User: I have a nanobody and its target, a DUF2007 domain-containing protein from a Syntrophomonadaceae bacterium. How does the starting design sit?

Target: MNCPQCKQRLTSQSLTCANCGYDINSANWVLLTKVYPPNDLVIESLLISYGILHKMIRHDIPQMPVTVGPLAEVKVMVPEQVLSEAQALLEEMSQESE

Nanobody: EVQLVESGGGLVQPGGSLRLSCAASGSTSGTFLGAWYRQAPGKGRELVAGIYSNGNIYYADSVKGRFTISRDNAKNTLYLQMNSLRPEDTAVYYCAFVRPRGSITDLKHYWGQGTLVTVSS

Computed backbone of the complex, before any changes:
């Protein structure tokens, strides 16, 4: 993953960027988009391939393990510093060829 | 319309290798992602590796360094080279070609029928 502030690669398990001091624990997480399986896997892997820091928020209910469709909604969250970059990526990749 | 046929699965010992193939028939124009998924018994489907239309490649952490995805555009075929196989890699492997339906959050998956990989001594 890349630092949201300086874009240097983060080391594994580091919560602070070694280059610029950005504190990942203090990030202001904002909503990028909502997706449903299996599209959540596609969006997650896309963000990983670009090094964009993200969280996937899932709402599984243990007492209802057969829940599918609407209850499987996944929120994709990103630090506010990369929201515009992530939105531009999704817009570019969503364009149909003419 | 795209139709996908996987091949190359089978029984292999731990530490062995397999090469999966996914032959696409029909137009693959507009494909955003060519990917391999797997599903072990009693588990959800996992995205294992993918090639995006811009050339970026994704691997799940569990397979990095062991699996290699590739594409032969002349043959319209997606490959997964699987090395250093372990029992936990046992699953049905599915190829998928994924197209947007007007947005990146509304995607159409075209699936193959799957090919079984069993890693066991």
């Amino acid at each position: 993953m890349n630092c949201p502030q300086c874009k240097q690669r983060l080391t594994s398990q580091s919560l602070t960027c070694a280059n610029c001091g950005y504190d990942i624990n203090s990030a202001n997480w904002v909503l990028l988009t909502k997706v449903y399986p299996p599209n959540d896997l596609v969006i997650e892997s896309l963000l990983i391939s670009y090094g964009i820091l993200h969280k996937m928020i899932r709402h599984d209910i243990p007492q209802m393990p057969v829940t599918v469709g609407p209850l499987a909604e996944v929120k994709v969250m990103v630090p506010e510093q990369v929201l515009s970059e992530a939105q531009a990526l999704l817009e570019e990749m969503s364009q149909e060829s003419e | 319309e795209v139709q996908l046929v996987e091949s190359g699965g089978g029984l292999v010992q731990p530490g062995g290798s397999l090469r999966l193939s996914c032959a696409a028939s029909g137009s693959t124009s507009g494909t955003f992602l060519g990917a391999w998924y797997r599903q072990a018994p009693g588990k959800g489907r996992e995205l294992v590796a993918g090639i995006y239309s811009n050339g970026n490649i994704y691997y799940a952490d569990s397979v990095k360094g062991r699996f290699t995805i590739s594409r032969d555009n002349a043959k319209n075929t997606l490959y997964l080279q699987m090395n250093s196989l372990r029992p936990e890699d046992t699953a049905v492997y599915y190829c998928a070609f994924v197209r947007p339906r007007g947005s990146i959050t509304d995607l159409k998956h075209y699936w193959g029928q799957g090919t079984l990989v069993t890693v066991s001594s």

Model: All structures and binding effects here are computed rather than measured, and may be mistaken. Numbering is sequential along each chain. The binder lies along the target's helical stretch from Pro38 to Tyr50, with CDR1 on Val42, CDR2 around Ser45 to Tyr50, and framework residues on Leu41. CDR3 reaches the target's Asn39, a nearby strand and a second helix bearing Leu90 and Met93.

User: Should I order Asn54Thr/Leu107Gln? The binder's Asn54 hydrogen-bonds to target Tyr50 and touches Met93, while its Leu107 rests on target Asn39 and Val42.

Model: Predicted binding is about the same, so the starting design stays. Both positions keep their partners, and Gln107 adds a hydrogen bond to the target's Asn39 backbone. Contacts lost elsewhere may offset that.

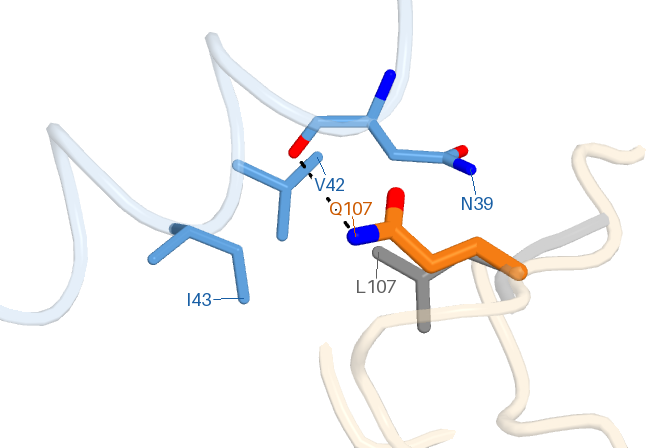
Leu107Gln, old side chain gray and new orange, with target Asn39, Val42 and Ile43 in blue. The close-ups each come from a single predicted structure, whose polar contacts are dashed; the description keeps to bonds found in a majority of the models.

User: Does Tyr58Ile/Pro100Arg help? Tyr58 lies against target Ser45 and Ile48, and Pro100 only grazes Met93, Ser94 and Glu96.

Model: No, it is predicted to bind worse. Arg100 hydrogen-bonds to the target's Met93 backbone, while Ile58 trades Ile48 for Ser49. Losing either the broad ring or proline's stiffness could be responsible.

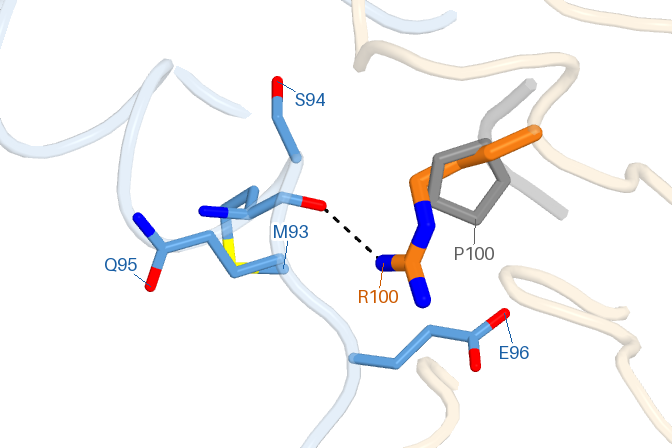
Pro100Arg with target Met93, Ser94, Gln95 and Glu96.

User: Would Leu33Glu/Arg101Ser tighten or loosen the grip? Leu33 sits on target Val42, and Arg101 brushes Glu96.

Model: Loosen it greatly, the predictions say, and no reliable pose emerges. Burying a charge against the target's greasy Val42 is a plausible cost, though removing Arg101 may contribute.

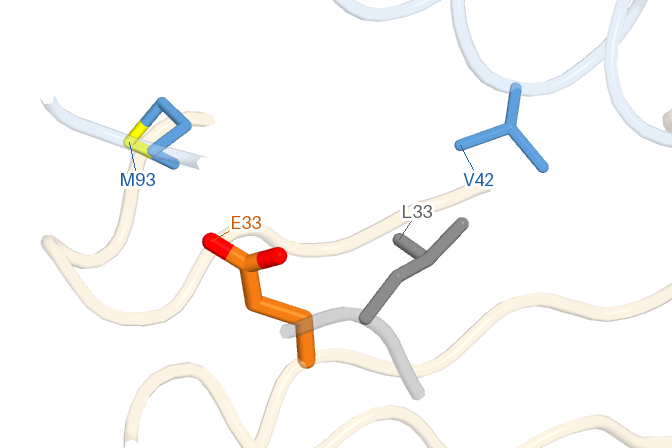
Leu33Glu laid onto the earlier pose, with target Val42 and Met93.

User: Does Asn54Thr/Leu107Lys give the target a stronger partner? The old residues again meet its Tyr50 and Met93, and its Asn39 and Val42.

Model: No, a far weaker one is predicted, with no dependable pose. Only position 107 differs from the first round, which implicates lysine. This spot seems to accept a neutral amide but not a positive charge.

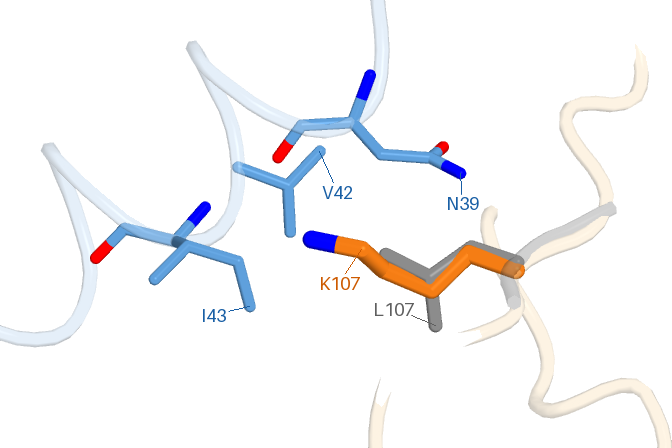
Leu107Lys laid onto the earlier pose, with target Asn39, Val42 and Ile43.

User: Does Leu33Val/Tyr58Ile improve binding? Leu33 covers target Val42, and Tyr58 covers Ser45 and Ile48.

Model: No, predicted binding is much worse, and the placement becomes uncertain. Both replacements are hydrophobic but shorter, so they may fail to reach across the interface together.

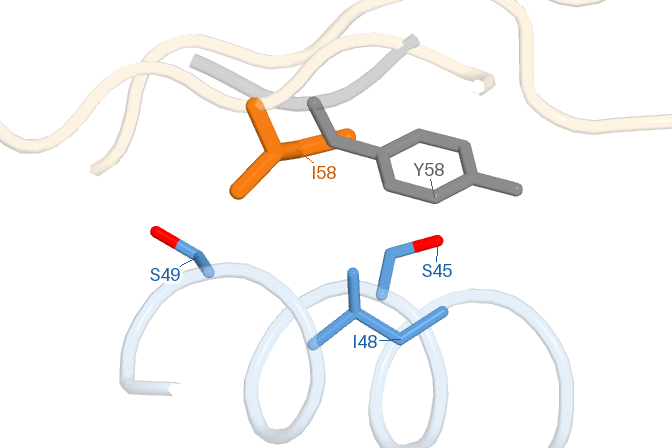
Tyr58Ile with target Ser45, Ile48 and Ser49.

User: Is Ser103Pro/Asp106Ser better or worse? Ser103 hardly meets target Ser94, and Asp106 hardly meets Asn39.

Model: Neither, it is computed to bind about equally. The new residues remain just as peripheral, which probably explains the tolerance. The starting design is still the best design so far.

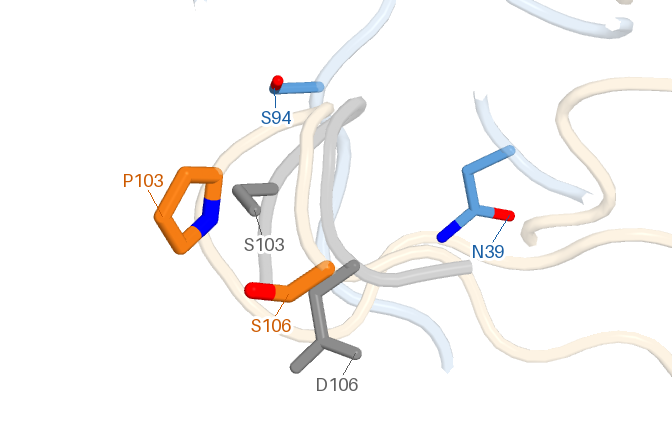
Ser103Pro/Asp106Ser with target Asn39 and Ser94.

User: Does Tyr52Phe/Asn54Thr help? Tyr52 leans on target Leu46 and hydrogen-bonds to Ser45 and the Val42 and Leu46 backbone. Asn54 meets Tyr50 and Met93.

Model: Yes, predicted binding goes up, and both swaps carry forward. Phe52 nestles against the target's Ser45, Leu46 and Met93, while Thr54 keeps the Tyr50 hydrogen bond. A partly buried hydroxyl may not have repaid the cost of shedding water, but this round cannot separate the swaps.

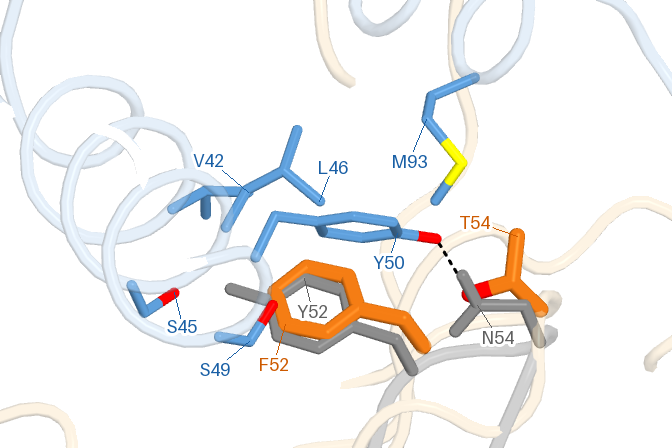
Tyr52Phe/Asn54Thr with target Val42, Ser45, Leu46, Ser49, Tyr50 and Met93.

User: Would Phe52Trp tighten or loosen the grip? Phe52 now contacts target Ser45, Leu46 and Met93.

Model: It is expected to loosen it. Trp52 keeps the target's Leu46 and Met93 but exchanges Ser45 for Val42. The site seems better shaped for a single ring.

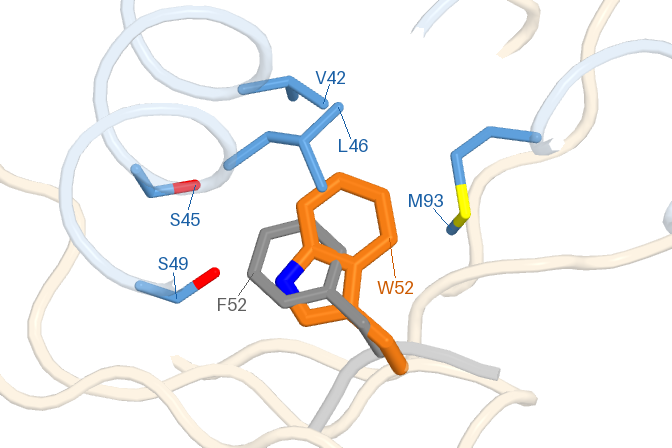
Phe52Trp with target Val42, Ser45, Leu46, Ser49 and Met93.

User: Does Phe32His/Tyr58Asn make a stronger partner? Phe32 touches target Val42, Leu46 and Met93, and Tyr58 touches Ser45 and Ile48.

Model: No, a much weaker one in the model, without a credible pose. Both swaps put smaller, more polar groups against largely hydrophobic surface, so either could be costly.

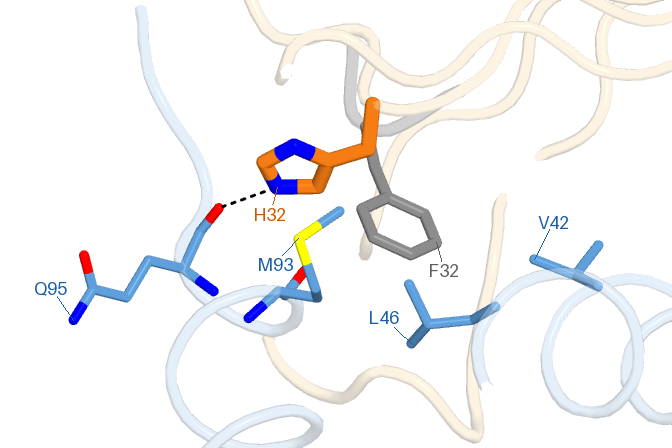
Phe32His with target Val42, Leu46, Met93 and Gln95.

User: Does Leu33Lys/Asp106Glu improve binding? Leu33 rests on target Val42, while Asp106 skims Asn39.

Model: No, it worsens predicted binding. Lys33 finds no lasting contact, and Glu106 stays marginal. Uncovering the target's Val42 is the likelier cause.

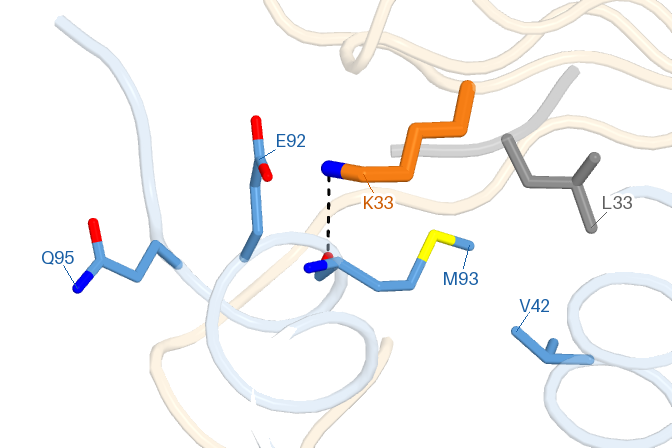
Leu33Lys with target Val42, Glu92, Met93 and Gln95.

User: Is Tyr58Lys/His109Gln worth ordering? Tyr58 lies on target Ser45 and Ile48, and His109 on Pro38.

Model: Predicted binding drops. Lys58 forms a salt bridge with the target's Glu44, and Gln109 hydrogen-bonds to its Tyr36 and Pro37 backbone. But the pose shifts, pulling the binder's Phe32 off Met93 and its Phe52 off Leu46. The new polar links apparently don't replace that packing.

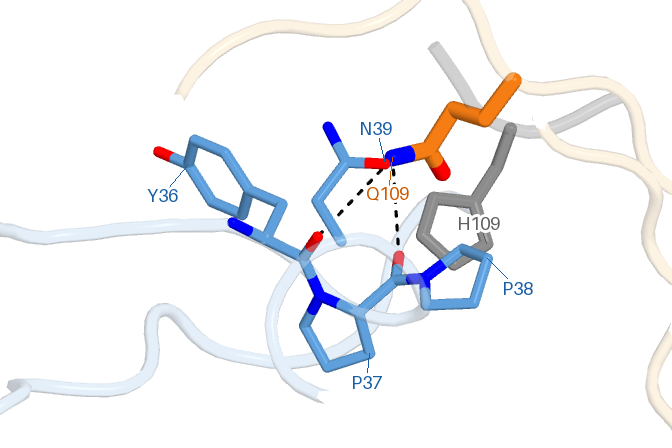
His109Gln, the old binder laid onto the new pose, with target Tyr36, Pro37, Pro38 and Asn39.

User: Does Leu107Gln/Lys108Tyr help? Leu107 touches target Asn39 and Val42, and Lys108 has no consistent partner.

Model: Yes, predicted binding rises, making this the best design so far. Gln107 again bonds to the target's Asn39 backbone, and the binder's Asn56 gains a hydrogen bond to target Tyr50. Tyr108 makes no regular contact. It might steady the loop, since the earlier glutamine variant was neutral, but the contacts don't settle this.

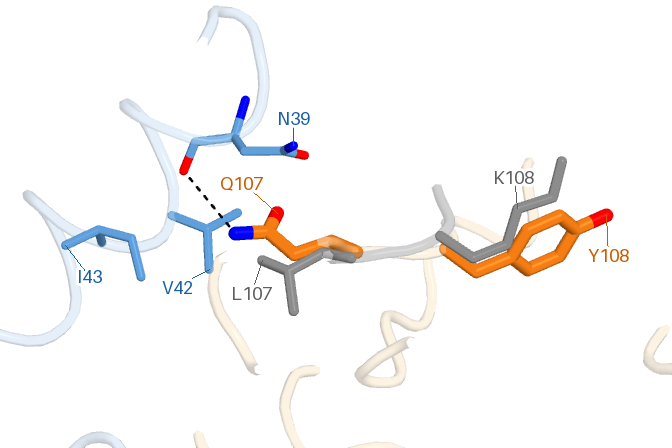
Leu107Gln/Lys108Tyr with target Asn39, Val42 and Ile43.

User: Would Phe32Tyr tighten or loosen the grip? Phe32 sits against target Val42 and Met93.

Model: Loosen it sharply, by prediction. Tyr32 keeps both partners, though the binder's Arg99 loses a salt bridge with target Glu96. The contacts hardly explain so large a drop, but this hydrophobic patch may have no place for a hydroxyl.

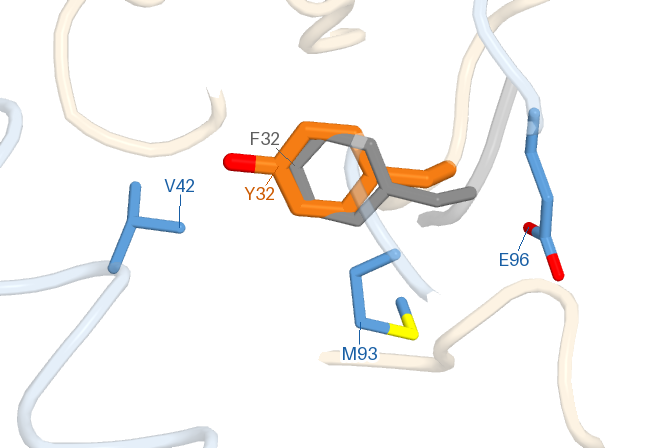
Phe32Tyr with target Val42, Met93 and Glu96.

User: Does Phe32Met/Phe52Ser make a stronger partner? Phe32 meets target Val42 and Met93, and Phe52 meets Ser45, Leu46, Ser49 and Met93.

Model: No, the predicted partner is far weaker, with no trustworthy pose. Flexible methionine and tiny serine probably cannot fill the space the rings occupied between the target's helices.

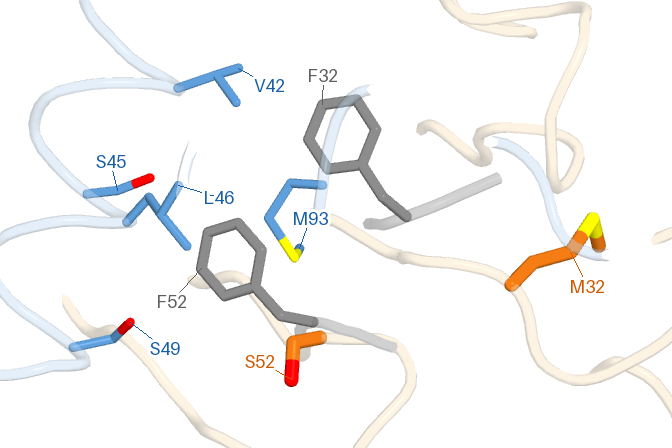
Phe32Met/Phe52Ser laid onto the earlier pose, with target Val42, Ser45, Leu46, Ser49 and Met93.

User: Does Gln107Trp improve binding? Gln107 contacts target Asn39 and Val42 and bonds to the Asn39 backbone.

Model: Yes, in the predictions, and it carries forward. Trp107 keeps both partners, bonds to Asn39 through its own backbone, reaches the target's Ile43 and Leu90, and hydrogen-bonds to Ser94. Its large ring likely bridges the helices where shorter side chains left room.

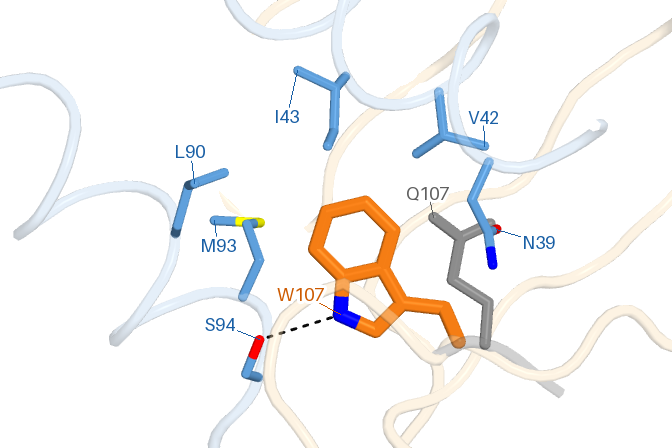
Gln107Trp with target Asn39, Val42, Ile43, Leu90, Met93 and Ser94.

User: Is Tyr58Val/Ile104Arg better or worse? Tyr58 covers target Ser45 and Ile48, and Ile104 now touches Ser94.

Model: Far worse, by prediction. Val58 slides from the target's Ser45 toward Ser49. Arg104 lies against target Glu91 without forming a salt bridge, and its backbone bonds to Ser94. Lost aromatic coverage or a poorly accommodated charge could explain it.

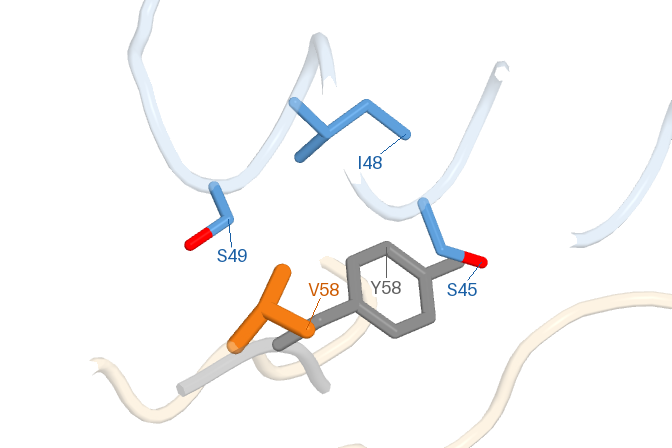
Tyr58Val with target Ser45, Ile48 and Ser49.

User: Which design comes out best overall?

Model: The one carrying Tyr52Phe/Asn54Thr/Leu107Trp/Lys108Tyr. It is predicted to bind far better than the start, with moderate confidence in the interface.

Sequence: EVQLVESGGGLVQPGGSLRLSCAASGSTSGTFLGAWYRQAPGKGRELVAGIFSTGNIYYADSVKGRFTISRDNAKNTLYLQMNSLRPEDTAVYYCAFVRPRGSITDWYHYWGQGTLVTVSS

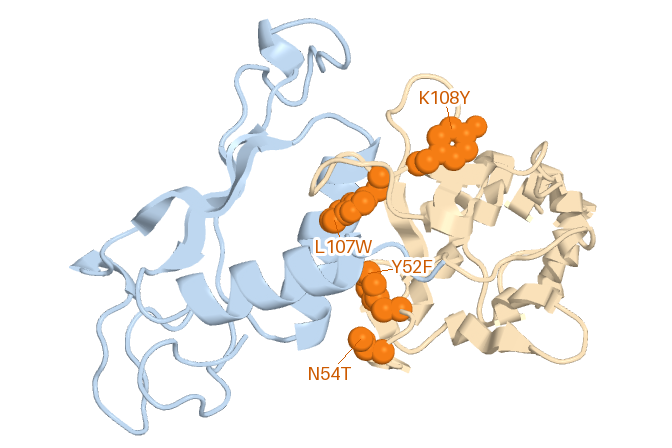
The final complex, target pale blue and binder pale orange, with changed side chains as orange spheres.

User: What does this target want from a binder?

Model: The predictions favor well-fitted hydrophobic cover for its helices. That means Phe32 against the target's Val42 and Met93, Leu33 on its Val42, Phe52 on its Ser45 and Leu46, and Trp107 reaching its Ile43 and Leu90. Tyr58 over the target's Ser45 and Ile48 also looks worth keeping, although it was only ever replaced alongside another residue. Small polar residues suit the edge, with Thr54 bonding to the target's Tyr50, and binder positions 103 and 106 appear tolerant.

The predictions disfavor charge at binder position 33, lysine at 107, a hydroxyl on the ring at 32, tryptophan at 52, and shrinking the aromatic residues. Added hydrogen bonds or salt bridges are not expected to make up for lost packing.